A tryptophan, with its broad, flat ring, sits on a helix in one face of a DUF1799 domain-containing protein from Delftia. That face is the target here, and the binder is a 68-residue minibinder that meets it mainly with beta strands. All the structures and binding effects that follow are computed, and none is measured.

Target sequence: MQRITAEDYELWPEHALAWNVYLGCGTQWVKTRGFGGPPVWEGLNYAGVEVVMRKYQVPAELESEVFAQLQVLEVETVNLLNR

Starting binder: MKIREITPEELEELLEEARKSGYDAGIVRDEEGNIVAAIILEKNGDDPTSIAFAFYDPARDEVTVSFR

This is the structural model for those sequences.
């Protein structure tokens, strides 16, 4: 993973944090087993998302934006997985 | 993490190339059709594995794409 300078990180912190949180939530995806078909993906377990956000020390002032960005990625991920 | 800044048109091309290579790729648009975000997934059994995602920066009229 290539490191970006601290100044670059400050220019778009919520996107970098949202991406890191998304990657850290790999075990938090929820699916429902179907009756003879592929699973139906539901989304992220938000209790787990909160743990990841705290562990990554997402600043309080960015929590709403980071979570909103995460939900954008969540919805599209679910769409792709269920298509 | 590798980061590229590309145009929205280049993003569309990147996603189409990913689909041709067997990845799932999607674009998120607002109600007016403007690009908000995109994601490229590699399926690994039943686990979703992201390869890249992108967000549009309206102030710079550029898309920032982050690769795993």
């Amino acid at each position: 993973m290539q490191r970006i300078t601290a100044e670059d990180y400050e220019l778009w912190p919520e996107h970098a944090l949202a991406w890191n949180v998304y990657l850290g939530c790999g075990t938090q995806w929820v699916k429902t087993r179907g009756f003879g078909g592929p699973p139906v993906w539901e989304g992220l377990n938000y209790a787990g998302v909160e743990v990841v956000m705290r562990k990554y020390q997402v600043p309080a002032e960015l929590e709403s934006e980071v979570f909103a960005q995460l939900q954008v990625l969540e919805v599209e991920t679910v769409n792709l997985l269920n298509r | 993490m590798k980061i590229r800044e590309i145009t929205p048109e280049e993003l569309e091309e990147l996603l189409e190339e990913a689909r041709k290579s067997g990845y799932d790729a999607g674009i998120v648009r607002d109600e007016e059709g403007n690009i908000v975000a995109a994601i490229i997934l590699e399926k690994n059994g039943d686990d979703p594995t992201s390869i890249a995602f992108a967000f549009y920066d309206p102030a710079r009229d550029e898309v920032t794409v982050s690769f795993r």

The tryptophan is the target's W19, on a helix with H15 and Y22. Another helical stretch supplies Q69, V72, L73, E76, T77, L80 and L81, while W29, K31 and W41 lie on strands. Each round alters the best design so far, called the incumbent, and is compared with it. Changes always refer to binder residues.

## Round 1: V36F and I39T

V36F and I39T, both on strand 3, together rank worse. In the starting design V36 only grazes the target's V72, while I39 rests against Y22 and E76. Threonine trades some of that nonpolar surface for a hydroxyl, and phenylalanine needs more room than valine. Either could be costly, but the variant has no reliable placement on the target, so its contacts cannot be read.

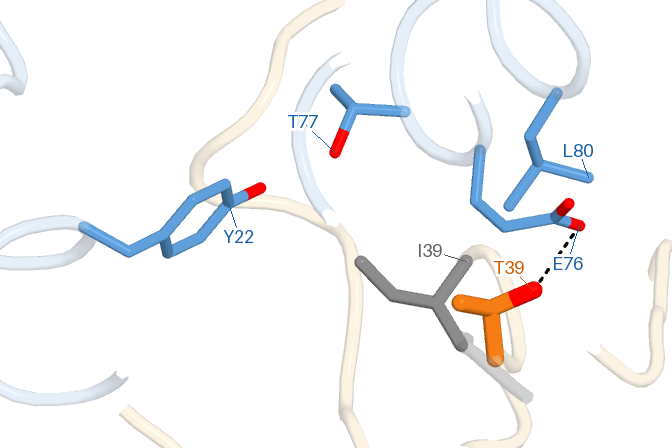
I39T near the target's Y22, E76, T77 and L80, with the old side chain gray, the new one orange and target residues blue. Throughout, dashed lines are the polar contacts of just the one model drawn; the text counts only contacts that most of the models share.

## Round 2: M1Q and D24I

M1Q at the N-terminus and D24I on strand 2 leave predicted binding about the same. Glutamine lies against the target's W19 as methionine does, and isoleucine takes over the aspartate's contact with L80. The binder shifts: its D46 gains a backbone hydrogen bond to the target's K31 and a salt bridge with R33, while its S50 leaves W19. These effects may cancel, and the starting design remains the incumbent.

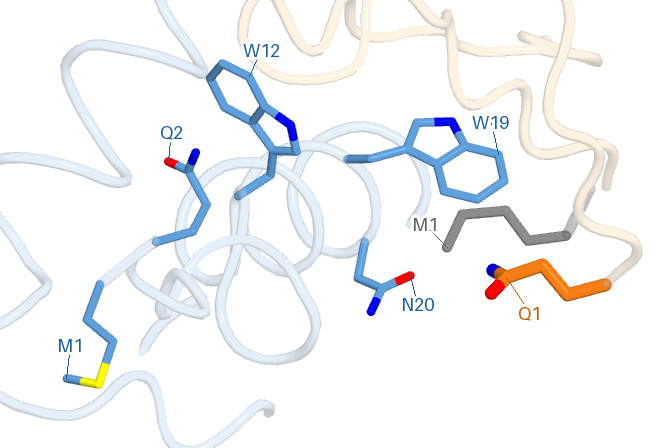
M1Q beside the target's W12, W19 and N20.

## Round 3: A38M and F53V

Pairing A38M on strand 3 with F53V on strand 4 is predicted to weaken binding greatly. The incumbent's A38 just reaches the target's L73, and F53 sits against W19 and L73. One change adds bulk near that leucine and the other removes it. With no dependable model of the new complex, their effects cannot be separated.

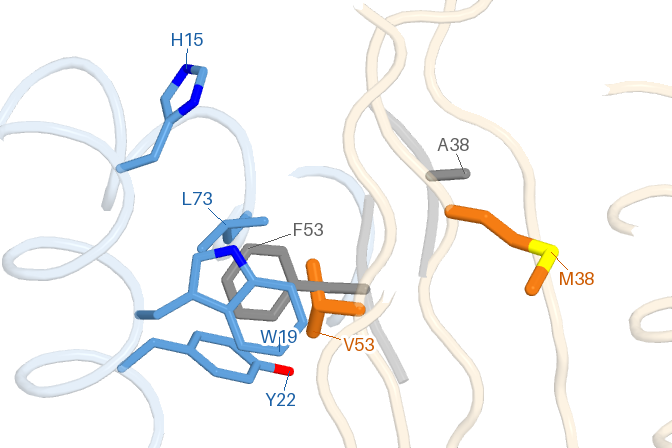
F53V and A38M with the target's H15, W19, Y22 and L73.

## Round 4: D46T, P48D and F55Y

The combination of D46T, P48D and F55Y ranks far worse. D46, in a loop, brushes the target's K31 and W41. On strand 4, P48 nestles among W29, W41 and L81, and F55 meets H15, Q69 and L73. The variant's position is uncertain, but a charged aspartate among tryptophans and a leucine is a plausible liability, since it would shed water with little in return.

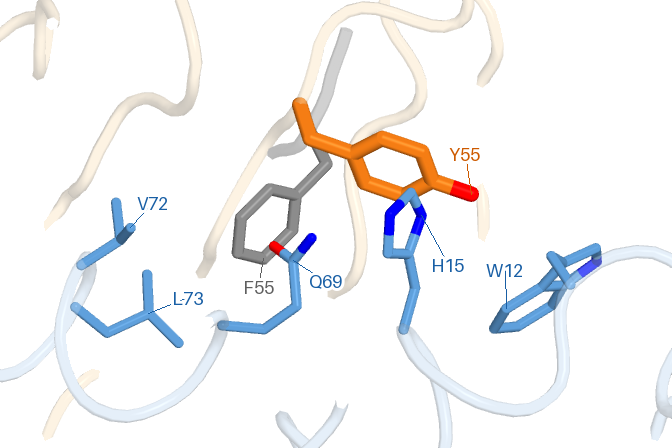
F55Y, overlaid on the incumbent's pose, near the target's H15, Q69 and L73.

## Round 5: V28L, L41T and F55N

V28L, L41T and F55N bring a large predicted weakening of binding, and no trustworthy pose. V28 on strand 2 touches the target's V72 and E76, and leucine may be too big there. L41 on strand 3 covers T77, L80 and L81. Shrinking both L41 and F55 to polar residues probably strips hydrophobic cover from separate parts of the site.

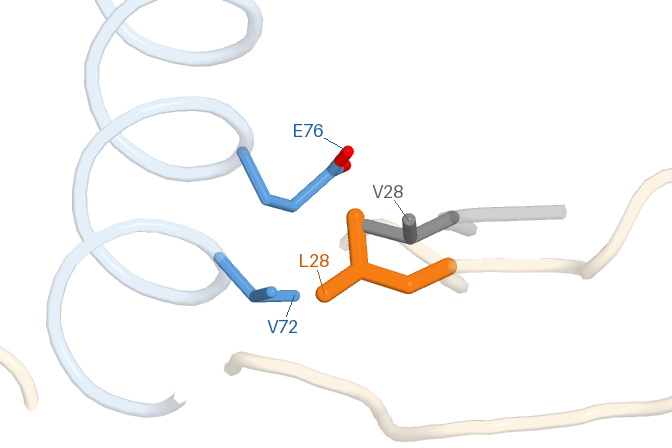
V28L next to the target's V72 and E76.

## Round 6: V28I, I39E and F55M

With V28I, I39E and F55M, the design ranks worse. The incumbent's V28 and I39 both touch the target's E76, so these changes put extra bulk and a like charge near that glutamate. Methionine keeps position 55 nonpolar but gives up the ring next to H15. Charge repulsion is a reasonable suspect, though the modelled complex is too uncertain to confirm it.

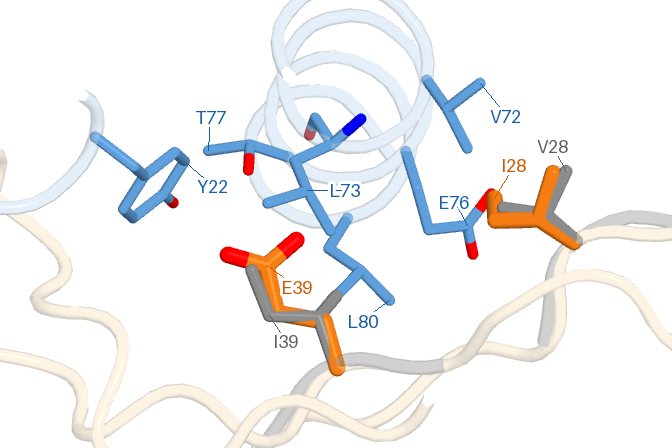
I39E and V28I, overlaid on the incumbent's pose, with the target's Y22, V72, L73 and E76.

## Round 7: I3V, D46M and F53K

I3V on strand 1, D46M and F53K are together predicted to weaken binding. I3 has only a glancing contact with the target's I4, and D46 is similarly peripheral. F53 is central, and a lysine there would bring a charge to the nonpolar surface of W19 and L73. That may explain the result, but no clear binding arrangement emerges.

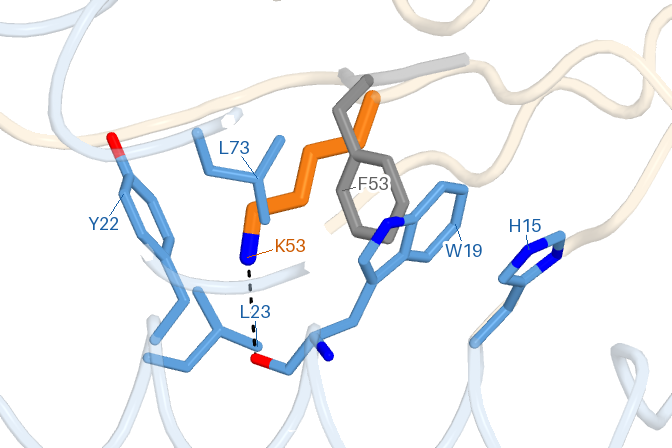
F53K among the target's H15, W19, Y22, L23 and L73.

## Round 8: M1Y, I27K and F53W

The variant carrying M1Y, I27K and F53W ranks far worse. M1 and F53 both touch the target's W19 in the incumbent, and both become larger aromatics, which could crowd it. I27 on strand 2 skims E76, where a lysine might in principle form a salt bridge. The prediction yields no settled pose in which to check either idea.

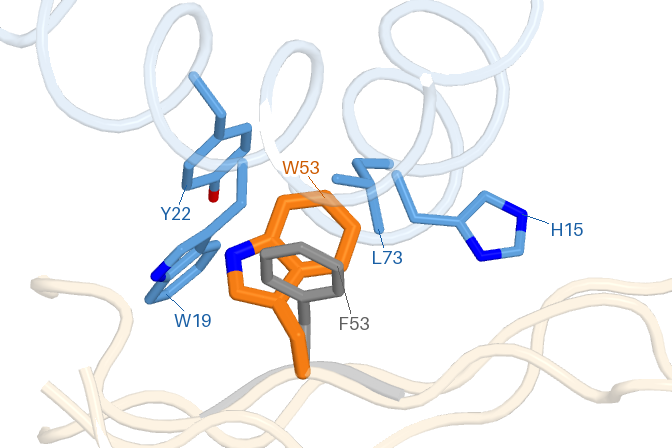
F53W, overlaid on the incumbent's pose, near the target's H15, W19, Y22 and L73.

## Round 9: I3Q, V36L and A38F

Predicted binding weakens with I3Q, V36L and A38F, and the binder cannot be placed with confidence. The original residues make only faint contact with the target's I4, V72 and L73, respectively. Faint contact need not mean spare room: enlarging positions 36 and 38 may push strand 3 off the helix or disturb the binder's own packing.

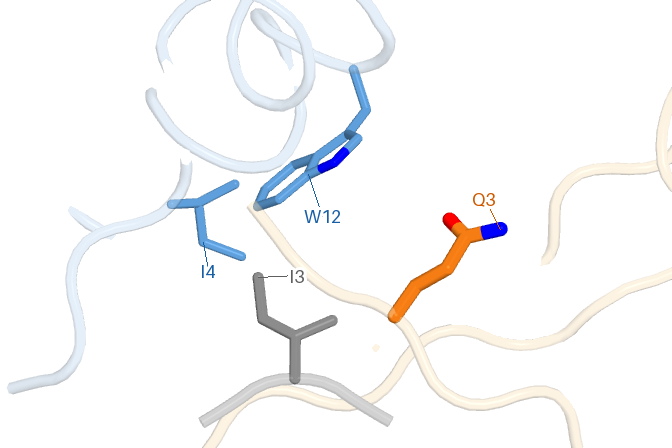
I3Q, overlaid on the incumbent's pose, beside the target's I4 and W12.

## Round 10: V28A and F53V

V28A with F53V ranks better and becomes the incumbent. Alanine at 28 keeps contact with the target's E76 and lets go of V72. Valine at 53 still meets W19 and L73 and now reaches Y22, although the binder's S50 loses its hydrogen bond to that tyrosine. Smaller side chains may let the sheet settle more snugly against the helices.

F53V also appears in round 3, with the opposite result. Its partner change evidently matters, which casts suspicion on A38M.

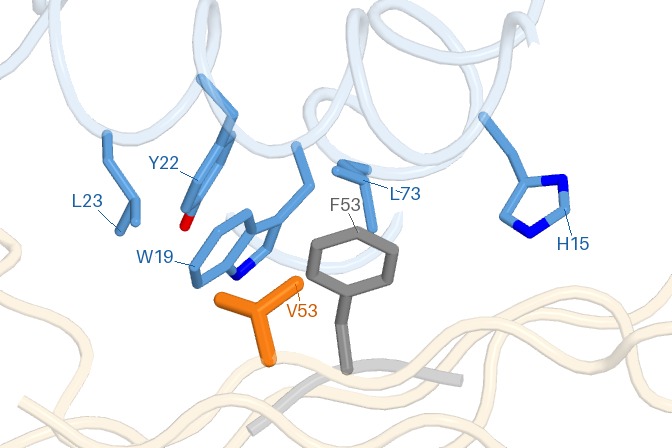
F53V with the target's H15, W19, Y22, L23 and L73.

## Round 11: A28G and A37I

A28G and A37I are predicted to weaken binding sharply, leaving no reliable pose. Glycine removes the methyl group that rests on the target's E76, and it tends to destabilize strands. A37 on strand 3 lightly touches V72 and L73, where isoleucine may not fit. Either could account for the loss.

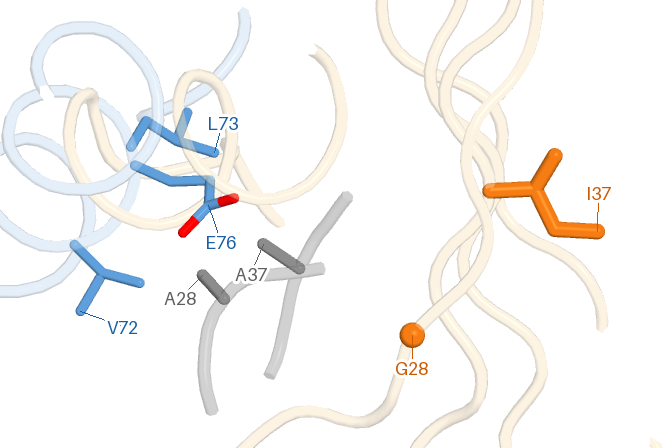
A37I and A28G, overlaid on the incumbent's pose, near the target's V72, L73 and E76.

## Round 12: G26F and A37Y

Introducing G26F and A37Y gives a design that ranks far worse. G26 on strand 2 just brushes the target's E76 and L80, and A37 lies near V72 and L73. The new contacts cannot be established, but large rings at these positions probably obstruct a close approach to the helix.

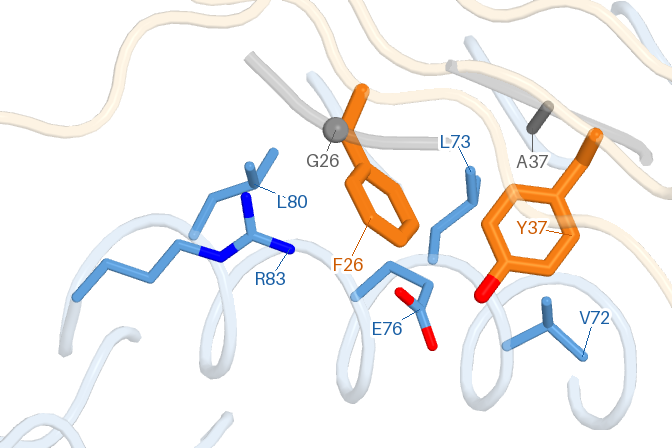
A37Y and G26F along the target's V72, L73, E76, L80 and R83.

## Round 13: V36T and F55Y

V36T and F55Y together rank worse. The incumbent's V36 now rests firmly on the target's V72, and threonine loosens that contact. Tyrosine at 55 hydrogen-bonds to the backbone of H15 and keeps its packing with H15 and L73, but exchanges Q69 for W19. Elsewhere, the binder's I39 reaches L80 and its S50 regains the hydrogen bond to Y22.

New hydrogen bonds do not guarantee a better prediction. They may fail to repay the cost of burying polar groups or the looser fit at V72.

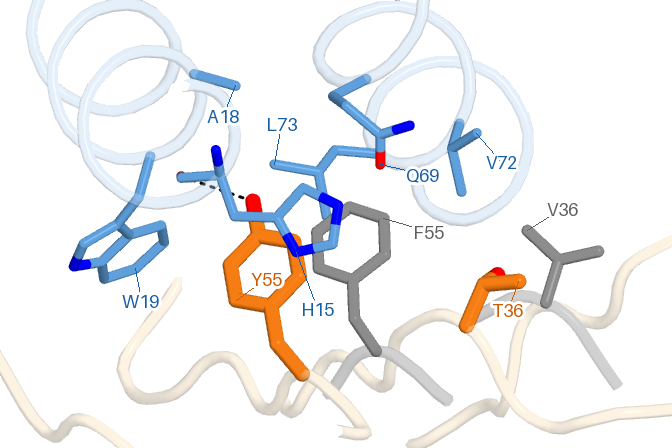
F55Y and V36T with the target's H15, W19, Q69, V72 and L73.

## Round 14: E5V, E16R and S66F

The set E5V, E16R and S66F is predicted to strengthen binding and is carried forward. Position 5 on strand 1 and position 16 on the binder's helix have no persistent target contact before or after. On strand 5, S66 touches only W19, whereas phenylalanine spreads across the target's H15, A16 and W19. The binder's I39 also picks up L80. The added nonpolar cover is the likeliest explanation, although S66F is not tested alone.

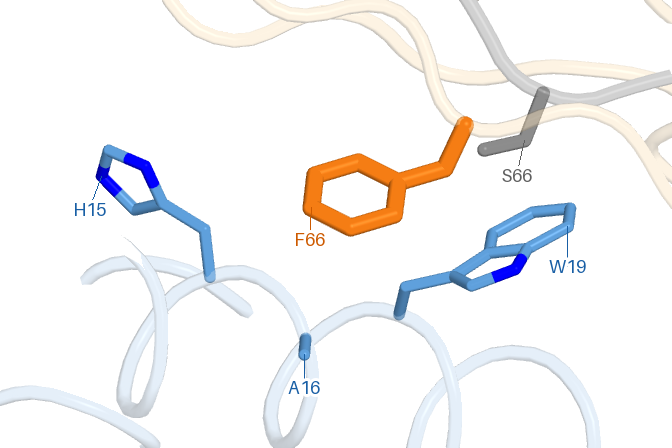
S66F against the target's H15, A16 and W19.

## Round 15: T64V and R68N

T64V on strand 5 and R68N at the C-terminus rank better, and both join the incumbent. Valine keeps threonine's contact with the target's W12, replacing a hydroxyl with a methyl that should suit the ring. Asparagine retains arginine's contact with W19 and adds L23.

Farther away, the binder's L41 trades L81 for T77, its K43 hydrogen-bonds to the backbone of L81, and its D46 makes a backbone hydrogen bond to K31. The benefit may therefore be spread across the interface.

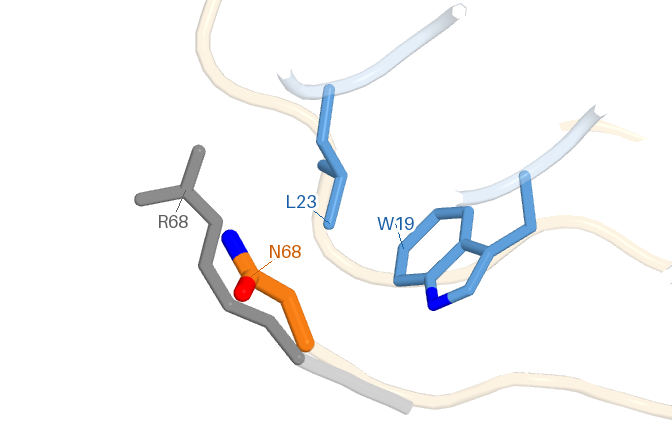
R68N beside the target's W19 and L23.

## Round 16: P48I and V53A

Predicted binding strengthens with P48I and V53A, making this variant the incumbent. Isoleucine meets the same target residues as proline, W29, W41 and L81, but may fill the space better and suits a strand. Alanine at 53 holds on to W19 and L73 while releasing Y22.

The binder's I39 takes up Y22 and withdraws from L73, T77 and L80, and its K43 comes to lie against W41. Since some contacts disappear, the gain may reflect a better fit more than a wider one.

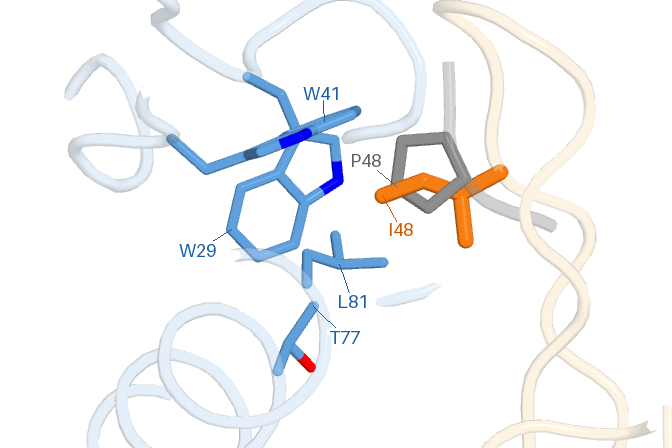
P48I among the target's W29, W41, T77 and L81.

## Round 17: D24S, I39V and D46E

D24S, I39V and D46E rank about level with the incumbent, which stays. Serine at 24 sits more fully on the target's L80 than aspartate does. Valine at 39 keeps E76 but swaps Y22 for L73 and L80. The longer glutamate at 46 forms salt bridges with both K31 and R33 and touches P39, but loses the backbone hydrogen bond to K31.

The binder's L41 regains L81 and its N68 regains W19, while its K43 leaves W41. These look like roughly even trades.

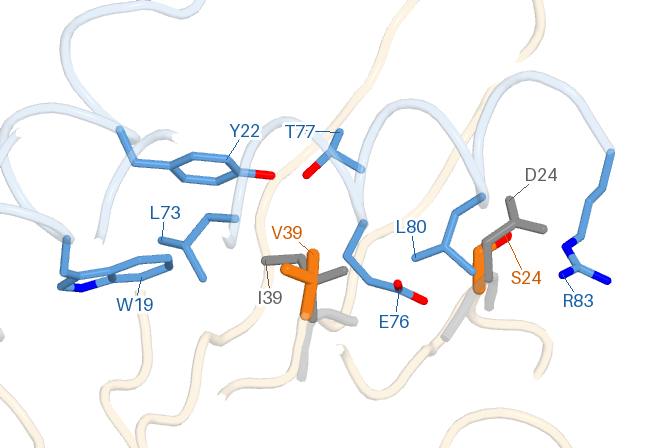
I39V and D24S near the target's Y22, L73, E76 and L80.

## What this target wants

The best design overall comes from round 16. It ranks far better than the start and has a confidently predicted interface. Relative to the start, it carries E5V, E16R, V28A, P48I, F53A, T64V, S66F and R68N.

Final binder: MKIRVITPEELEELLREARKSGYDAGIARDEEGNIVAAIILEKNGDDITSIAAAFYDPARDEVVVFFN

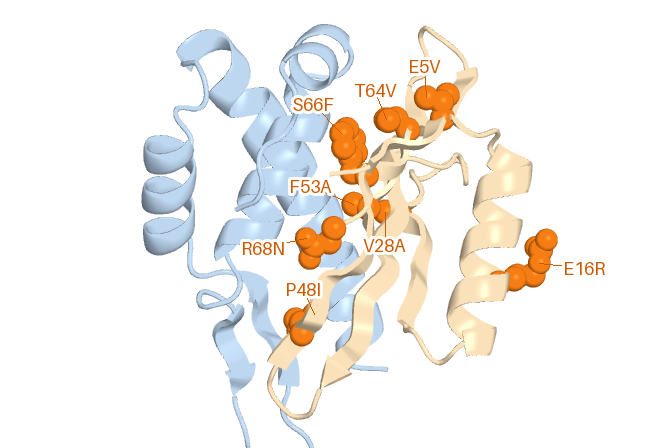
The whole final complex, with the target pale blue, the binder pale orange and side chains that differ from the start as orange spheres.

The predictions favor a mostly nonpolar sheet with small side chains where it approaches the helices. Because the changes come in groups, each preference is an inference. Alanine suits binder position 53, against the target's W19 and L73, and position 28, against E76. Positions 26, 37 and 38 appear best left small.

Around that center, the predictions favor larger hydrophobic residues: phenylalanine at 55 on the target's H15, Q69 and L73, phenylalanine at 66 on H15, A16 and W19, leucine at 41 on T77 and L80, and isoleucine at 48 among W29, W41 and L81. Position 39 takes isoleucine or valine beside E76. Valine serves at 36 against V72, and at 5 and 64, which both meet W12 in the final model.

Polar groups are favored mainly at the edges, with an acidic residue at 46 facing the target's K31 and R33, asparagine at 68 by L23, and the binder's D57 hydrogen-bonding to W12. The predictions argue against charges at 39, 48 or 53, polar replacements at 36, 41 or 55, glycine at 28, and added bulk where the sheet already lies close to the target.